Mutating a minibinder against an Arf-GAP domain-containing protein

The starting design was a 71-residue minibinder that laid two helices against an Arf-GAP domain-containing protein from Euteleostomi. All structures and binding effects described here were computed, and none were measured.

Target sequence: MATDQENNKQRMIKLLERPGNGSCVDCGAADPEWASYTLGVFVCQSCSGLHRNISQISKVKSVLLDPWSDAEVEFMASNGNNAAKAKYEQKVPVFYYRPTHTDCQLLREQWIRARYERKEFPFSLSLSSHPSVLLNAPAFHTQRIMDFLRMNS

Starting binder sequence: SEEDEEEDRAALAEMKRALLERIRKLAANSAAYAEEHGEPPSEEDRLRALRSLGGFAEDGEEKRRRLRARR

This is the structural model for those sequences.
Amino acid sequence: MATDQENNKQRMIKLLERPGNGSCVDCGAADPEWASYTLGVFVCQSCSGLHRNISQISKVKSVLLDPWSDAEVEFMASNGNNAAKAKYEQKVPVFYYRPTHTDCQLLREQWIRARYERKEFPFSLSLSSHPSVLLNAPAFHTQRIMDFLRMNS
Amino acid sequence: SEEDEEEDRAALAEMKRALLERIRKLAANSAAYAEEHGEPPSEEDRLRALRSLGGFAEDGEEKRRRLRARR
Repeated sequence: MATDQENNKQRMIKLLERPGNGSCVDCGAADPEWASYTLGVFVCQSCSGLHRNISQISKVKSVLLDPWSDAEVEFMASNGNNAAKAKYEQKVPVFYYRPTHTDCQLLREQWIRARYERKEFPFSLSLSSHPSVLLNAPAFHTQRIMDFLRMNS
Repeated sequence: SEEDEEEDRAALAEMKRALLERIRKLAANSAAYAEEHGEPPSEEDRLRALRSLGGFAEDGEEKRRRLRARR
């Protein structure tokens, strides 16, 4: 009951001390106090709000203020920020601009969506399994960008 | 309402500004990479970056479509 929840709170605090978990996985802000218990990552309060925009994928709650079940603690212990980076950022281009906590919310949200929703950076572009994506990749994306920038709201 | 339309227009303008900022940042980082390494980033890296910009633009276009459908 209260002792179990206090024990699990202490286990979660200890997980924050593990390598990689001391900075927000999305923006690098120090000492995150929120977590996605579906993605297995620790995030700052501001980025936790952005994860709510993809709630079908990421469910977040406060490390210190919300209850944590044994199963949720074990899931977080088996994952963490470094594991998530290995899973979702493997093919991030070396020149890619990674938003920080000083960037606007829209830029950070698109970084969050690119990794977890669109999964743009896993092991490979699945070139053989998506011929239309391959065939249209540069011209298709260039046209989408130009169309959005040209059109009035 | 008039306030809702102004908020929608402002949100779309902010998305355009953010996309342009990402484009500028990517261009600058690509140029810095080429200067440091004596060659441009790989074709795969350039394609992934372009795809990410396209995804951003699609999210923006989807928001515009939803807002127009409400009118």

Helix 1 ran from the target's Phe148 and Leu149, past Leu106 and Leu107, to a loop carrying Phe95, Tyr96 and Tyr97. Helix 2 met that loop too, along with Pro138, His141, Ile145 and the charged Arg118, Glu120 and Arg144. Throughout, residues numbered above 90 are the target's and the rest are the binder's. Each design was compared with the baseline, meaning the best one so far.

The first mutation was Lys25Val, replacing a helix 1 lysine that lay against the target's Tyr97. Once it was introduced, the binder became a far weaker one in the prediction. No reliable bound arrangement emerged. Lysine's long, flexible chain may have suited that ring better than a short, branched one.

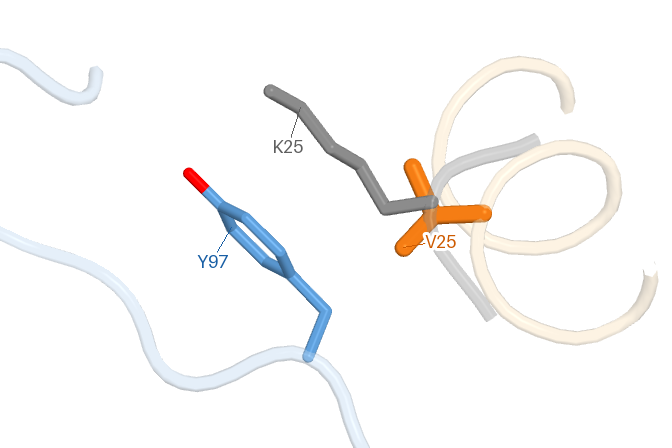
Lys25Val is shown by target Tyr97, with the old side chain gray, the new one orange and target residues blue. Only one of the repeated predictions is pictured each time, with dashes for its possible hydrogen bonds; the text follows the consensus of the predictions, so the two can differ.

Arg64Tyr changed a helix 2 residue that touched the target's Phe148 and Met151. For this variant, binding was expected to be stronger than the baseline's. The tyrosine kept Met151 and hydrogen-bonded to Asn152, while binder Leu12 picked up Phe148 and Asn152. A ring with a hydroxyl probably suited this partly greasy, partly polar patch. Arg64Tyr was carried forward.

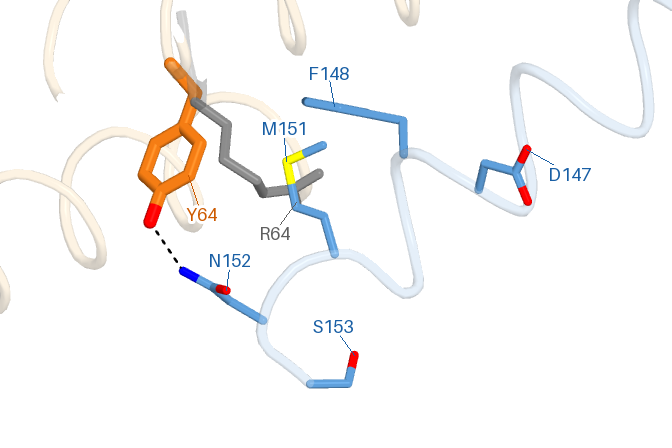
Arg64Tyr is shown with target Phe148, Met151 and Asn152.

Leu19Trp altered a helix 1 leucine resting on the target's Phe148 and Leu149. Here, predicted binding got much worse. The binder could no longer be placed with confidence, perhaps because the bulky indole did not fit between the helix and that hydrophobic surface.

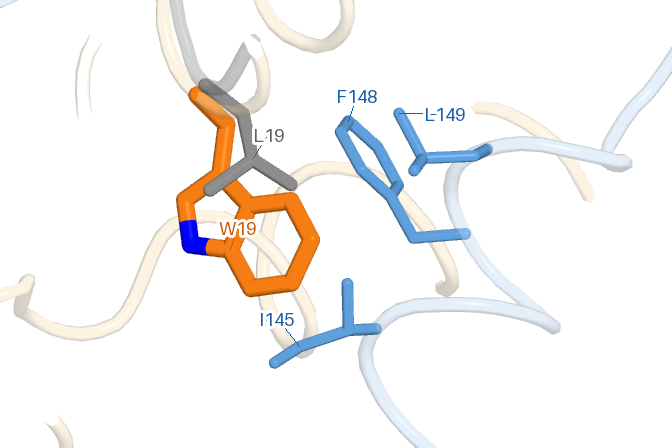
Leu19Trp is overlaid on the baseline's pose, by target Ile145, Phe148 and Leu149.

Lys25Gln returned to the lysine lying on the target's Tyr97. With this mutation, affinity was predicted to fall steeply. Again there was no trustworthy pose. Glutamine is polar and favors helices, so lysine's reach or positive charge may have been what mattered.

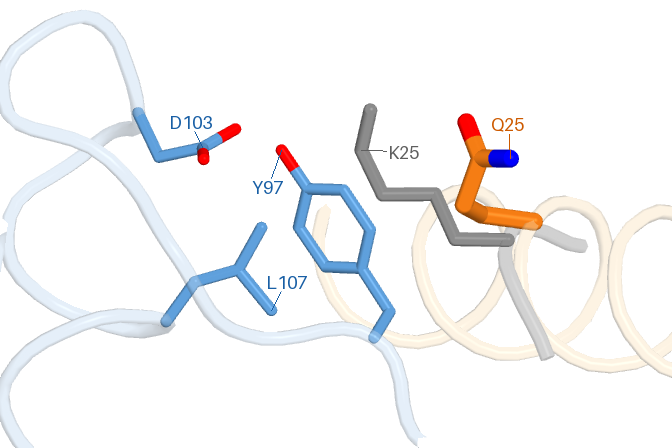
Lys25Gln is overlaid on the baseline's pose, near target Tyr97, Asp103 and Leu107.

Arg51Gln replaced a helix 2 arginine that leaned on the target's His141 and hydrogen-bonded to the backbone of Glu120. In this binder, the mutation greatly reduced modelled binding. Glutamine still touched His141 but missed Glu120, which suggested that the site needed a larger side chain to fill it.

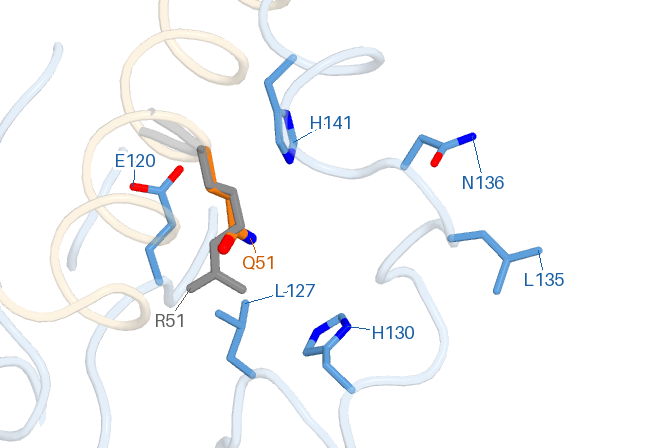
Arg51Gln is shown with target Glu120, Leu135 and His141.

Leu19Val/Lys25Phe/Arg51Thr combined mutations at the residues touching the target's Phe148 and Leu149, Tyr97, and Glu120 and His141, respectively. Together they sharply decreased predicted affinity. All three new residues kept their packing partners, but threonine made no bond to Glu120, and binder Asp59 lost its bond to Gln110. Positions 25 and 51 were both plausible culprits, given the single mutants.

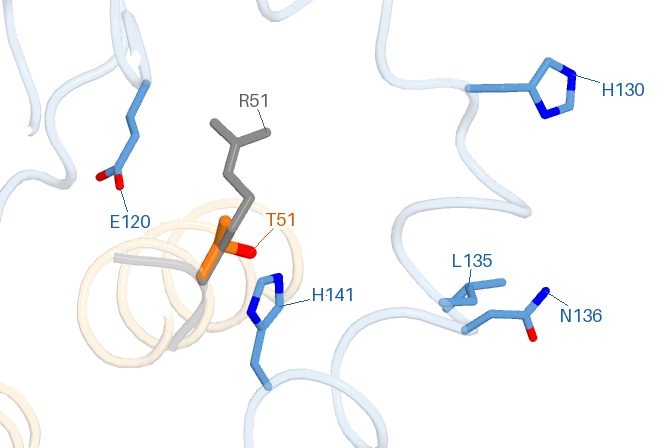
Arg51Thr is shown with target Glu120, Leu135 and His141.

Glu44Tyr/Arg51Asp/Asp59Glu lay entirely in helix 2. Glu44 had a salt bridge to the target's Lys91, Arg51 met Glu120 and His141, and Asp59 bonded to Gln110 and paired with Arg118. With these in place, the computed binding became far weaker. Tyr44 only grazed Lys91, Asp51 traded Glu120 for a salt bridge to Arg144, and Glu59 kept Arg118 but left Gln110. The new ion pair apparently could not cover the losses.

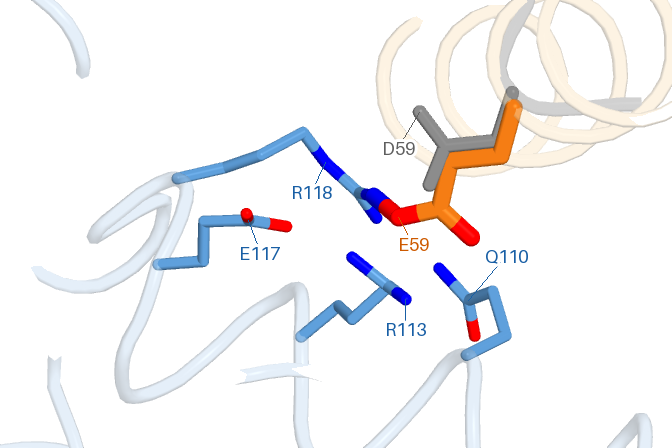
Asp59Glu is shown with target Gln110, Arg113, Glu117 and Arg118.

Leu26Asn/Ala49Val/Glu58Asp came next. Leu26 in helix 1 sat on the target's Phe95 and Tyr96, while in helix 2 Ala49 touched Phe95 and Glu58 hardly reached Arg144. For this variant, the expectation was stronger binding than the baseline's. Asn26 kept Phe95 and hydrogen-bonded to the Tyr97 backbone, Val49 spread across Pro93, Phe95 and Tyr96, and Asp58 formed a salt bridge with Arg144. Any of these could have helped. Binder Arg51 lost its Glu120 bond, so that bond seemed dispensable. All three mutations joined Arg64Tyr in the baseline.

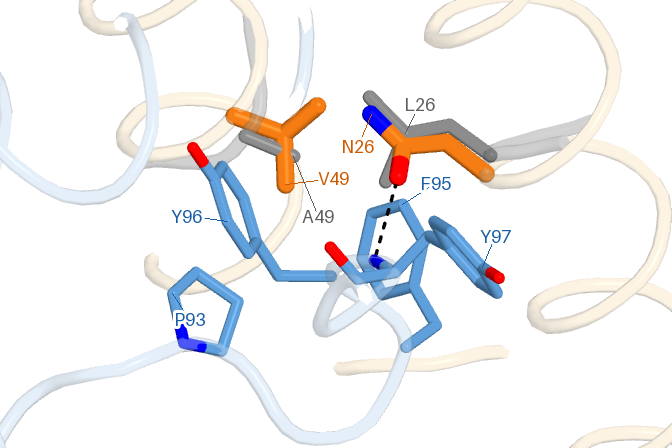
Leu26Asn and Ala49Val are shown with target Pro93, Phe95, Tyr96 and Tyr97.

Ala18Arg/Arg51Lys/Ser52Leu affected both helices. Ala18 touched the target's Leu106, Arg51 now nestled against Leu127, Leu135 and His141, and Ser52 hydrogen-bonded to Glu120. In the prediction, binding got far worse. No dependable pose was found. Crowding at 18 or 52, or the loss of arginine's flat head at 51, could each have been responsible.

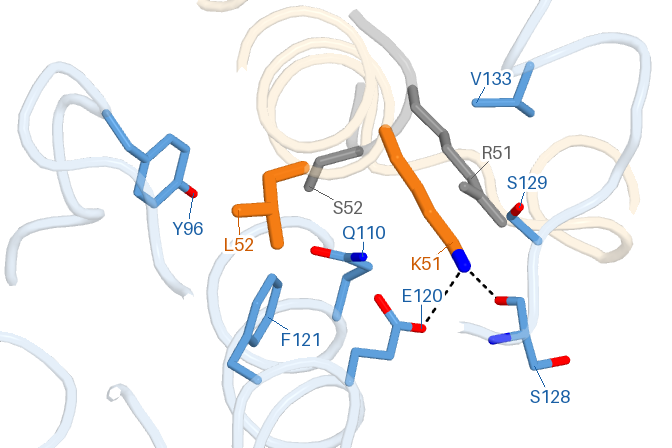
Arg51Lys and Ser52Leu are shown near target Tyr96, Glu120 and Phe121.

Arg22Phe replaced a helix 1 arginine that touched the target's Leu107 and hydrogen-bonded to Tyr96 and the Tyr97 backbone. With this swap, predicted affinity stayed about where it was. Phenylalanine lay against Tyr96, Tyr97, Leu107 and Gln110, so extra packing may have offset the lost bonds. The baseline kept arginine.

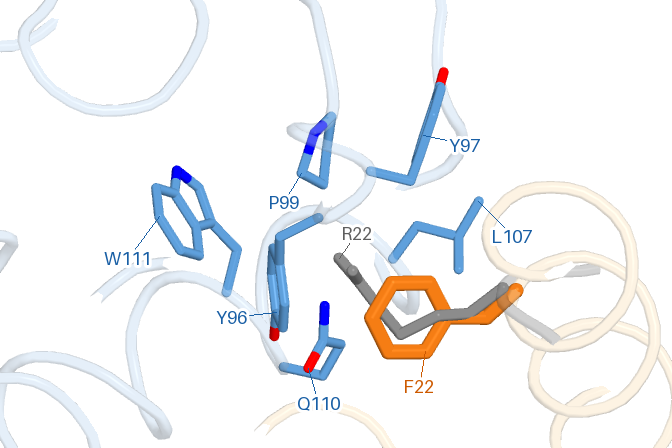
Arg22Phe is shown with target Tyr96, Tyr97, Leu107 and Gln110.

Gly55Asn added a side chain where helix 2 only skimmed the target's Gln110, Arg118, Glu120 and Arg144. In this binder, it did not appreciably alter modelled binding. Asparagine touched Arg118 and hydrogen-bonded to Glu120 and Arg144, but such bonds may merely have replaced ones to water. It was not adopted.

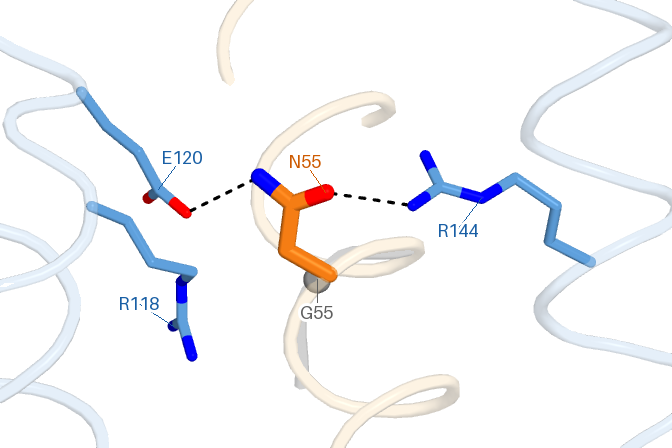
Gly55Asn is shown with target Arg118, Glu120 and Arg144.

Leu19Val/Arg51Phe/Glu61Val changed the leucine on the target's Phe148 and Leu149, the arginine on Leu127, Leu135 and His141, and a helix 2 glutamate on Met151. The combination left predicted affinity essentially unchanged. Val19 kept its partners, Phe51 met Glu120, Leu135 and His141, and Val61 added Phe148. A large, flat group at 51 may have counted for more than charge, though the other mutations could have masked a cost. The baseline stood.

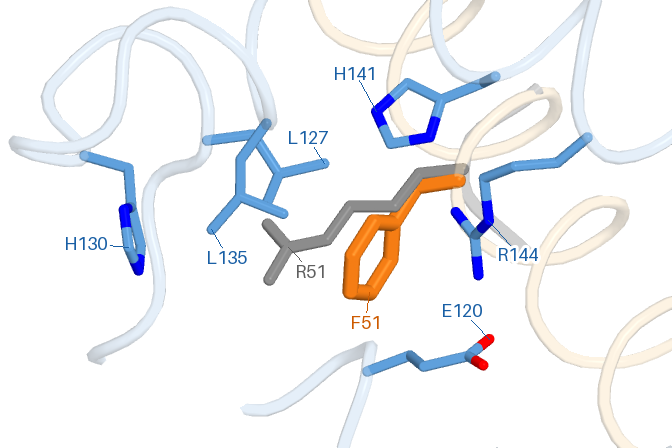
Arg51Phe is shown with target Glu120, Leu135 and His141.

Ser30Gly/Leu47Ala/Phe56Arg involved helix 1's Ser30, on the target's Phe95, and helix 2's Leu47, on Leu127, Asn136 and Pro138, and Phe56, on Gln110. Once these were introduced, the binder was predicted to be much weaker. Gly30 scarcely reached Phe95, neither Ala47 nor Arg56 held a stable contact, and the binder shifted on the target. Giving up packing at several places at once probably loosened its seating.

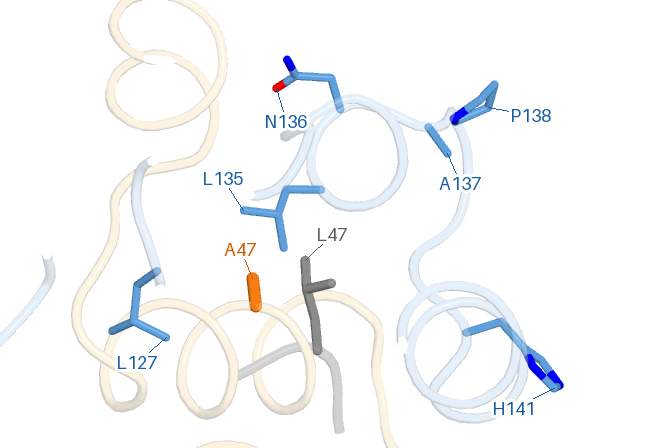
Leu47Ala is shown with target Leu127, Asn136 and Pro138.

Glu21Val/Leu47Trp/Val49Met changed a helix 1 glutamate on the target's Leu107, the leucine by Leu127 and Pro138, and the valine on Pro93, Phe95 and Tyr96. For this variant, binding was expected to be weaker than the baseline's. Val21 all but lost Leu107, Trp47 lay on Leu127, Leu134, Ala137 and Pro138, and Met49 gave up Pro93. Added bulk did not seem to pay, but no single mutation could be blamed.

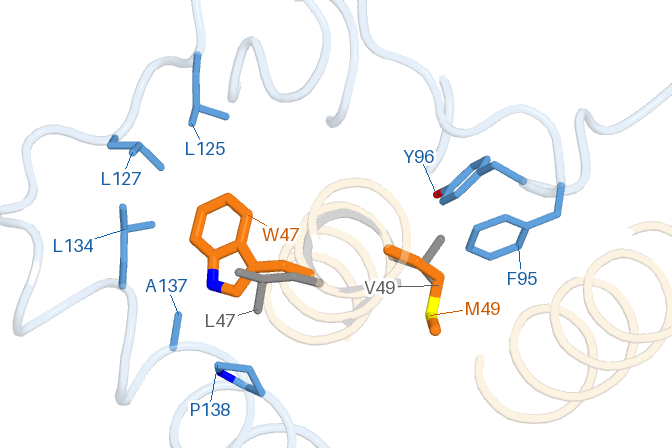
Leu47Trp and Val49Met are shown with target Phe95, Tyr96, Leu127 and Pro138.

Leu47Pro changed only the leucine that met the target's Leu127, Asn136 and Pro138. Modelled binding got worse. Proline made no lasting contact with the target and, lacking a backbone NH, may also have strained helix 2.

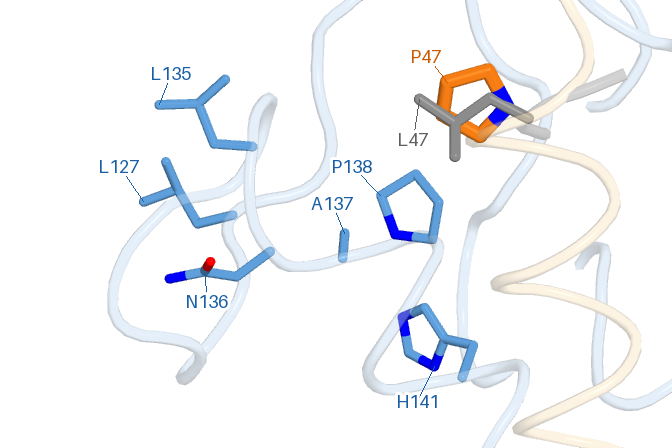
Leu47Pro is shown with target Leu127, Asn136 and Pro138.

Val49Phe enlarged the residue touching the target's Pro93, Phe95 and Tyr96. Affinity was predicted to stay roughly level. Phenylalanine kept both aromatic partners but lost Pro93, suggesting room for a ring but no benefit from one. Valine stayed.

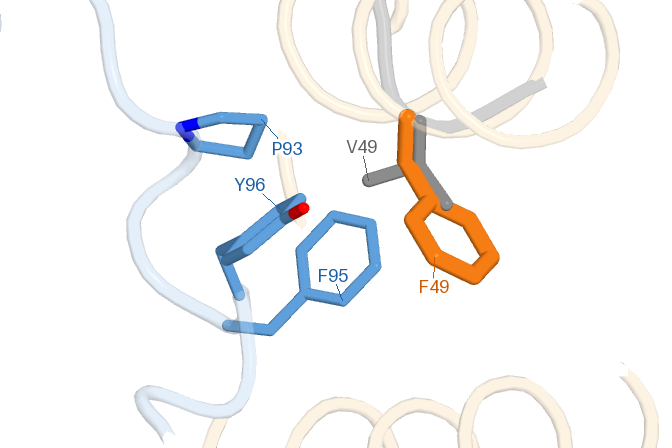
Val49Phe is shown with target Pro93, Phe95 and Tyr96.

The best design overall was Leu26Asn/Ala49Val/Glu58Asp/Arg64Tyr, with a confidently modelled interface and far stronger predicted binding than the start.

Final binder sequence: SEEDEEEDRAALAEMKRALLERIRKNAANSAAYAEEHGEPPSEEDRLRVLRSLGGFADDGEEKYRRLRARR

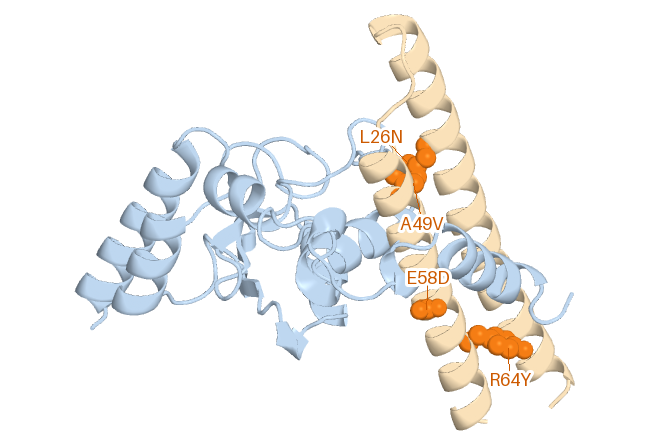
The final complex is shown with the target pale blue, the binder pale orange and the mutated side chains as orange spheres.

Taken together, the predictions favored close coverage of the target's Pro93 to Tyr97 loop. Lysine at binder position 25 appeared particularly important, with arginine or phenylalanine at 22. Asn26 and Val49 served that loop too, though their gain was shared with Asp58, opposite Arg144. On the target's Phe148 and Leu149, the predictions favored a modest aliphatic residue at 19, and beside Met151 and Asn152, a tyrosine at 64, the only mutation that helped when tested alone. Around Leu127, Pro138 and His141, they favored leucine at 47 and a large, flat-ended residue at 51. Ser52 and Asp59 supplied polar partners for Glu120, Gln110 and Arg118, although neither was tested alone.

The predictions argued against replacing Lys25, putting tryptophan at 19 or proline at 47, and shrinking position 51. Extra hydrogen bonds at 55 and extra bulk at 49 brought no predicted gain, so a new contact was not enough in itself to make a better design.